The target was the sporulation protein YqfC from Lachnospiraceae, possibly a single domain of it, and the binder was a nanobody.

Target sequence: MKRKLGDFSGKLGDSLQIPKDLSYKEAVLTLTGSRELYIENYKCIRQYQDTCIILLSKRNKIQIEGKNLLILYYTDVEMKISGNINKILFL

Starting nanobody: QVQLVESGGGLVQPGGSLRLSCAASGFLLILATTGWYRQAPGKQRELVARFRTNGSTDYADSVKGRFTISGDNAKNTVYLQMNSLKPEDTAVYYCNAIAPPRRPGGVAEDYWGQGTQVTVSS

The two are predicted to dock like this:
Amino acid sequence: MKRKLGDFSGKLGDSLQIPKDLSYKEAVLTLTGSRELYIENYKCIRQYQDTCIILLSKRNKIQIEGKNLLILYYTDVEMKISGNINKILFL
Amino acid sequence: QVQLVESGGGLVQPGGSLRLSCAASGFLLILATTGWYRQAPGKQRELVARFRTNGSTDYADSVKGRFTISGDNAKNTVYLQMNSLKPEDTAVYYCNAIAPPRRPGGVAEDYWGQGTQVTVSS
Repeated sequence: MKRKLGDFSGKLGDSLQIPKDLSYKEAVLTLTGSRELYIENYKCIRQYQDTCIILLSKRNKIQIEGKNLLILYYTDVEMKISGNINKILFL
Repeated sequence: QVQLVESGGGLVQPGGSLRLSCAASGFLLILATTGWYRQAPGKQRELVARFRTNGSTDYADSVKGRFTISGDNAKNTVYLQMNSLKPEDTAVYYCNAIAPPRRPGGVAEDYWGQGTQVTVSS
């Protein structure tokens, strides 16, 4: 049985809250074509619209512009966005 | 664990006002389409107001001009300001939110609060 997920939902280490200083890693953006964007190490979400998603990272505001933008899922540290991505701006 | 907790219901005279609050925990309302629904005894649950992530709103015709939905992302809370209340507004009011899943491969999450009673009578 895989221990990690079941146990980590209630575990030890306790279940690890990533310390705030670790959450300040650089954001990592992985773009698959212009249709899918995977983001690691974002800090917080400032705006979510189907034409514009705005996140904060350690160093930048990250502004994602497009059409039909949809957050497929998000965790405390990562998210995946689908849609027609036209621009990614670091502000 | 995810919760929506409504508050602010109560007994009020016709023409009065109430403000309902819905506080979310376990997910971010900035990512959610939220709304207020109501259900009177023996009736179907009906949409009262909707608040979308882009800030746009919809209202049932029966409440337009009297009710206002709004959100406060810093407090992770959505509100319904109810003015000029009428006896026909008497119902249990439910907060609803539809949000992206919190894990890969998940499906959109449809959350409901427990409801708060609003009674408008003399």

The site lay mainly on the target's strands, at I45 to Q49, I71 to Y74 and E78, with T75 in a loop. Numbering runs sequentially along each chain rather than following an antibody scheme. Every structure and every gain or loss in binding was computed, not measured.

The first mutant was P101E, in the binder's CDR3, where proline lay against target L72 and Y73 and made a backbone-to-backbone hydrogen bond with Y74. Its predicted effect was to weaken binding greatly. No reliable pose emerged, perhaps because a flexible, charged residue replaced a rigid, nonpolar one.

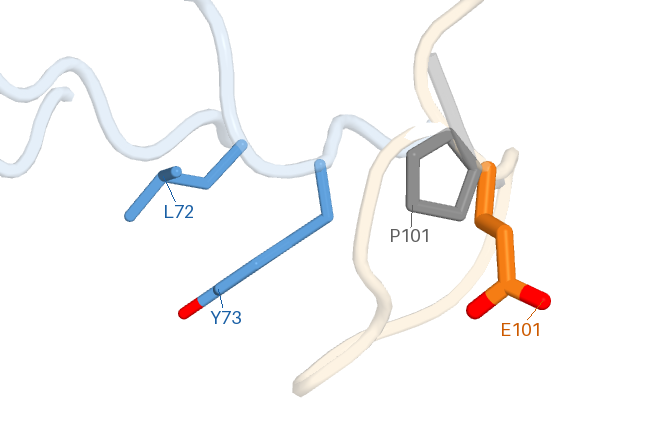
P101E beside target L72 and Y73, with the old side chain gray, the new one orange and target residues blue. Here and below, any dashes link polar atoms that lie close in one sampled model; some don't hold up in repeat predictions, and the text doesn't count them.

P104R changed a CDR3 proline resting on target Y73. Modelled binding seemed weaker than for the running best. The pose shifted, and arginine touched Y73, hydrogen-bonded to target Y38 and Y73, and formed a salt bridge with E78. These polar contacts may not have repaid the cost of desolvation and rearrangement.

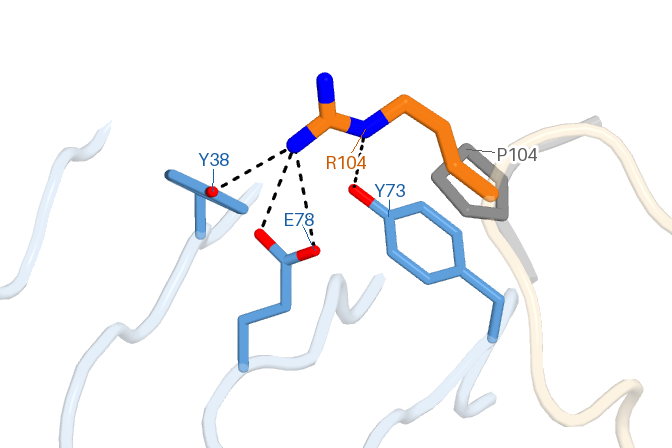
P104R with target Y38, Y73 and E78.

L28W+P104V altered that proline and a CDR1 leucine that leaned on target Y74 and hydrogen-bonded to it through the backbone. Versus the running best, it was predicted to bind far worse. The complex could not be placed reliably, and either mutation could have been responsible.

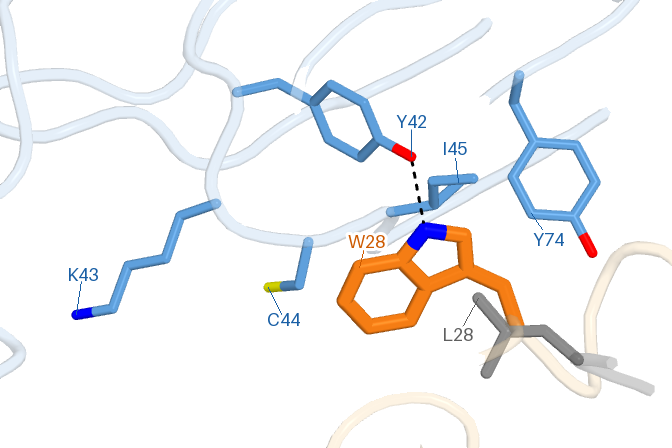
L28W near target Y42 to I45 and Y74.

N54L+P104I replaced a CDR2 asparagine touching target Q49 and the proline on Y73. In silico, affinity fell far below the running best. Both new side chains were hydrophobic, but no dependable pose showed how they sat.

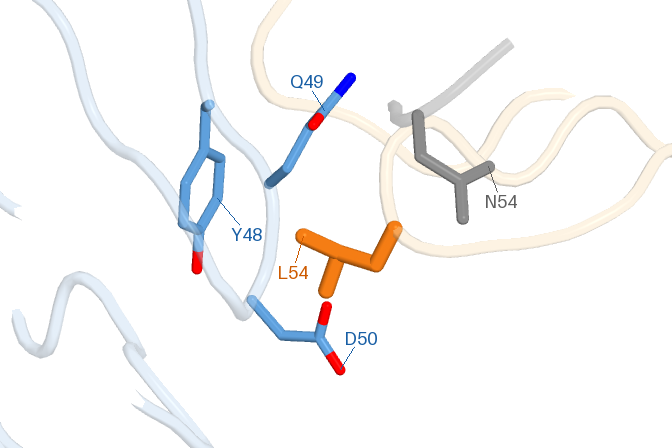
N54L laid onto the earlier pose, with target Y48, Q49 and D50.

F27Y added a hydroxyl to a CDR1 residue that only grazed target Y74. The result was a large predicted loss of affinity. The pose became uncertain, which so slight a contact did not explain.

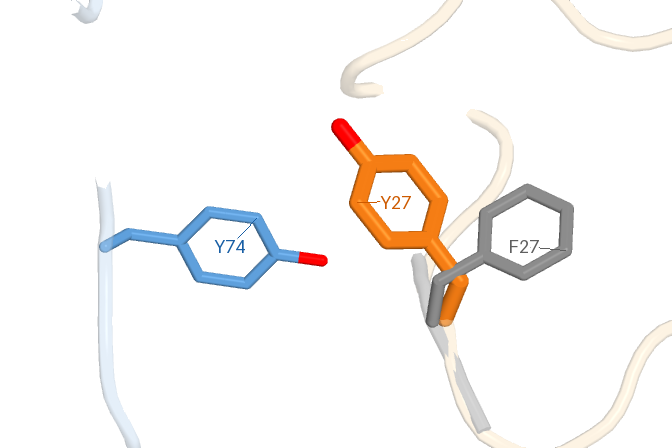
F27Y laid onto the earlier pose, with target Y74.

N54L alone changed the asparagine beside target Q49. It yielded a looser predicted binder. Leucine lay against target D50 instead, while binder T53 lost its hydrogen bond to the Y48 backbone and binder P100 left target I71. A nonpolar side chain probably suited this polar edge poorly. The loss was smaller than with N54L+P104I, suggesting that P104I had added to the damage.

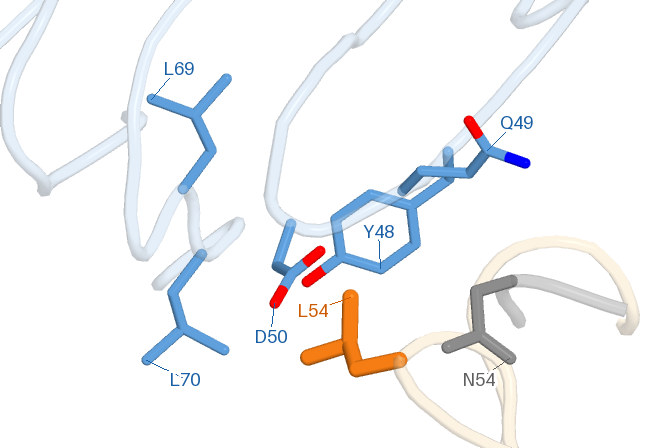
N54L with target Y48 to D50, L69 and L70, the old binder laid onto the new pose.

L28I+L31Y changed two CDR1 leucines, L28 on target Y74 and L31 nestled among target I45, Y48 and Y74. The pair was predicted to weaken binding sharply. No trustworthy pose remained; tyrosine may have crowded the patch, though neither mutation was tested alone.

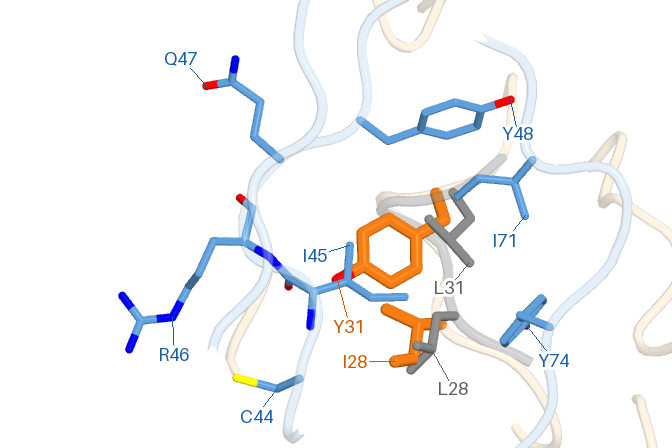
L28I+L31Y laid onto the earlier pose, with target C44 to Y48, I71 and Y74.

R102P replaced a CDR3 arginine that lay on target Y74, hydrogen-bonded to its backbone and formed a salt bridge with D76. Computed binding seemed far weaker than for the running best. The model settled on no clear pose, possibly because proline constrained the loop unfavorably.

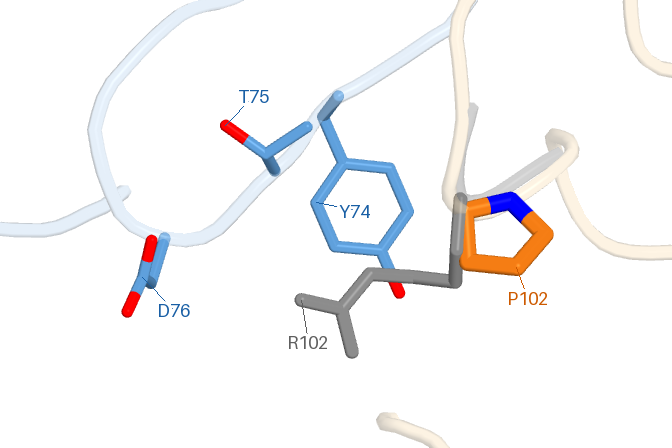
R102P with target Y74, T75 and D76.

R103P changed the neighboring arginine, which just brushed target Y73 and Y74. Against the running best, it was expected to bind much worse. The pose was again unreliable. With little contact to lose, a disturbed CDR3 backbone was a plausible cause.

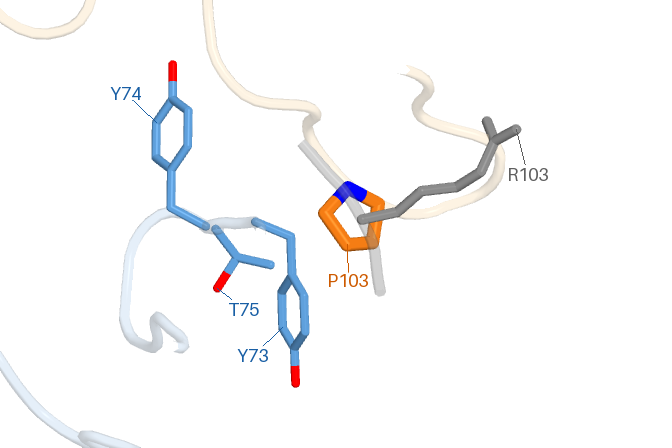
R103P with target Y73, Y74 and T75.

L31F+R102M replaced the leucine among target I45, Y48 and Y74 and the arginine contacting Y74 and D76. Modelled affinity declined steeply, and no convincing complex formed. Phenylalanine may have been too bulky, but its effect could not be separated from methionine's.

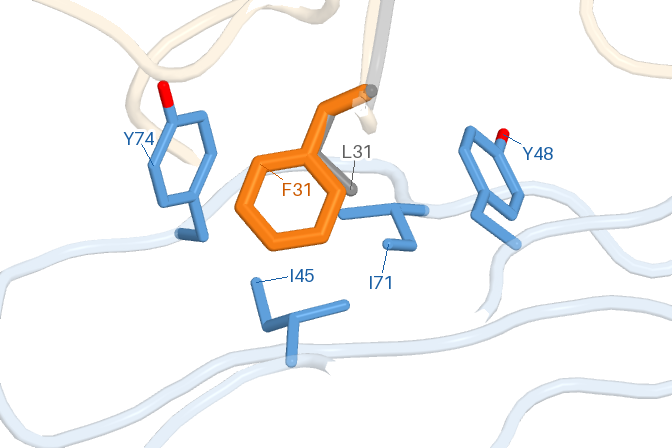
L31F laid onto the earlier pose, with target I45, Y48, I71 and Y74.

L31Q changed only the leucine touching target I45, Y48 and Y74. It brought a large predicted loss and left the pose unresolved. A polar amide was probably a poor match for these hydrophobic neighbors.

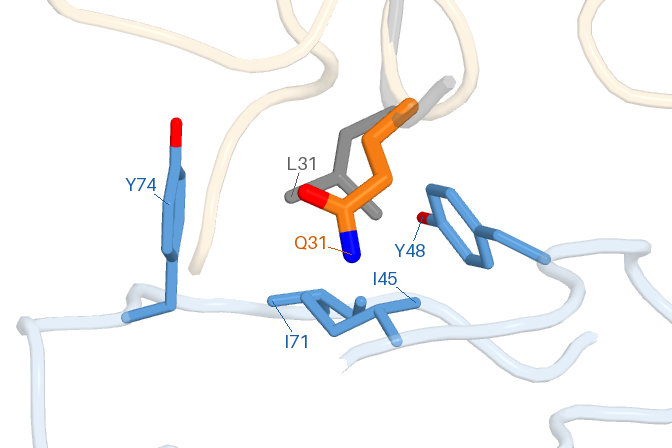
L31Q laid onto the earlier pose, with target I45, Y48, I71 and Y74.

R102L put leucine in place of the arginine that contacted target Y74 and paired with D76. It yielded a tighter predicted binder and became the running best. Leucine kept the packing against Y74 while giving up the hydrogen bond and salt bridge. Nonpolar contact with the tyrosine apparently mattered more, as exposed salt bridges often contribute little.

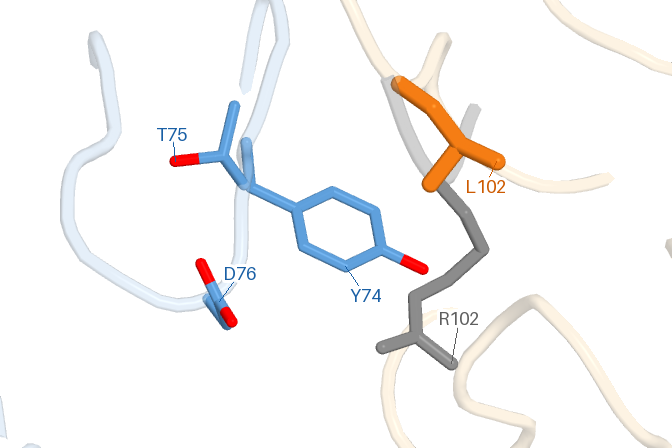
R102L with target Y74, T75 and D76.

On the R102L background, L28W+P100K changed the leucine on target Y74 and a CDR3 proline lying against I71 and Y74. The computed effect was much weaker binding, with no credible pose. Added bulk or a charge on a hydrophobic surface could each have been the cause.

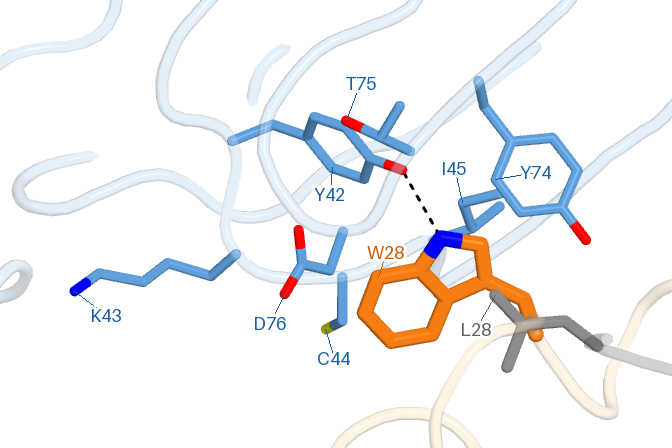
L28W with target Y42 to I45 and Y74 to D76.

L102I+R103Y changed the leucine on target Y74 and the arginine skimming Y73 and Y74. Predicted binding seemed stronger than for the running best, and both mutations were carried forward. Isoleucine still rested on Y74, and the new tyrosine remained peripheral. These essentially unchanged contacts neither explained the gain nor showed which mutation supplied it.

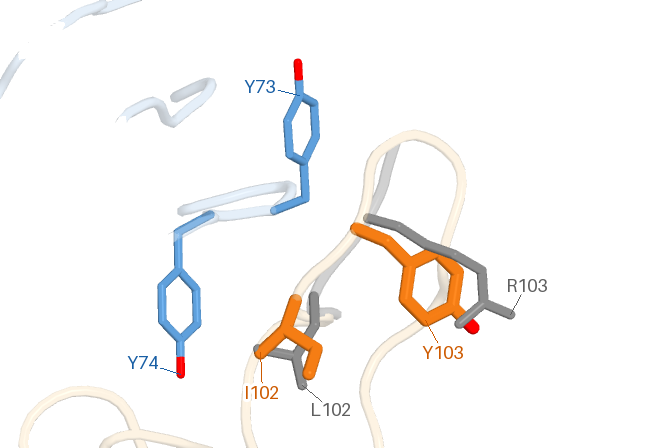
L102I+R103Y with target Y73 and Y74.

P101S replaced the proline that covered target L72 and Y73 and hydrogen-bonded to Y74. Versus the new running best, it was predicted to bind far worse. Serine kept the backbone hydrogen bond but lost the packing. Binder I30 also left target R46, while binder P104 gained contact with T75. Together with P101E, this suggested that proline's nonpolar ring and rigidity mattered.

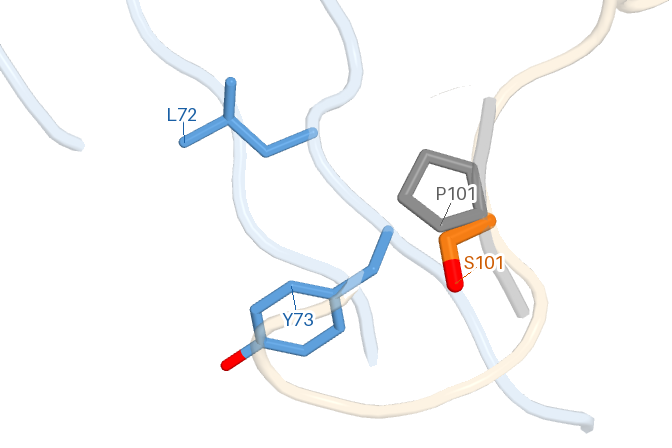
P101S with target L72 and Y73, the old binder laid onto the new pose.

I102N changed the isoleucine lying on target Y74. In silico, affinity dropped far below the running best. Asparagine still touched Y74, so contact alone seemed insufficient. Its short, polar side chain probably lacked the greasy surface offered by leucine, isoleucine or arginine's long stem.

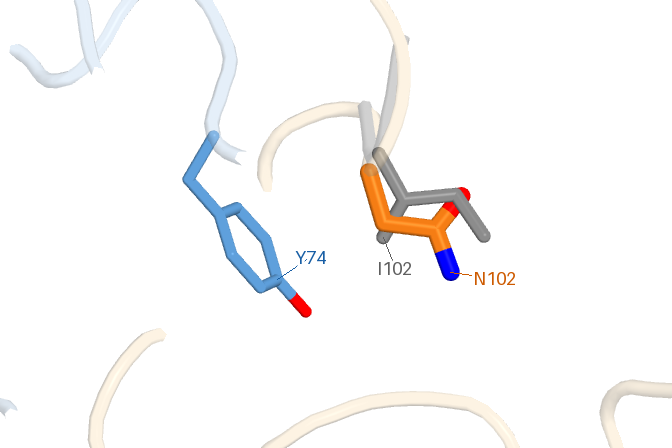
I102N with target Y74.

I30Y+P100A changed a CDR1 isoleucine against target I45 and R46 and the proline against I71 and Y74. The outcome was a large predicted loss, with no well-defined pose. Crowding by tyrosine or reduced packing by alanine might have contributed, but neither was isolated.

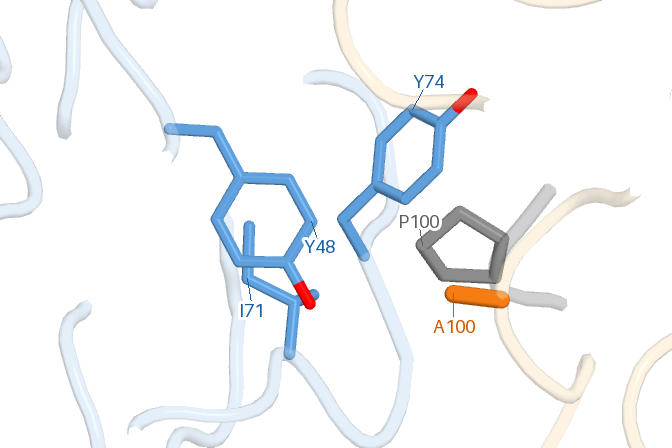
P100A laid onto the earlier pose, with target Y48, I71 and Y74.

The overall best design carried R102I+R103Y. It was predicted to bind far better than the starting nanobody, although its modelled interface was only moderately confident.

Final nanobody: QVQLVESGGGLVQPGGSLRLSCAASGFLLILATTGWYRQAPGKQRELVARFRTNGSTDYADSVKGRFTISGDNAKNTVYLQMNSLKPEDTAVYYCNAIAPPIYPGGVAEDYWGQGTQVTVSS

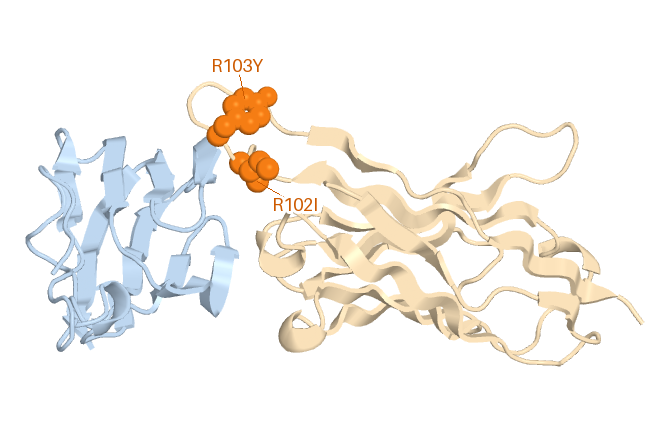
The final complex, with the target pale blue, the binder pale orange and side chains that differ from the start as orange spheres.

The predictions favored compact, nonpolar packing around target Y74, which was contacted by binder L28, L31, P100 and I102 and hydrogen-bonded to the backbones of L28 and P101. Binder 102 did best with a branched aliphatic side chain, without needing a salt bridge to target D76. The models preferred leucine at binder 31, among target I45, Y48, I71 and Y74, and proline at 101 and 104, over target L72 and Y73. At the polar edge they favored keeping binder N54 beside target Q49, with T53 hydrogen-bonded to the Y48 backbone. Binder L28, I30 and P100 were changed only in pairs, so the case for keeping them was less direct, as was the case for tyrosine at 103.

The predictions argued against the polar replacements tried at binder 31, 101 and 102, new prolines at 102 or 103, leucine at 54, arginine at 104 and tyrosine at 27. Every mutant that put a larger aromatic residue into CDR1 fared much worse in the models, though most also carried another mutation.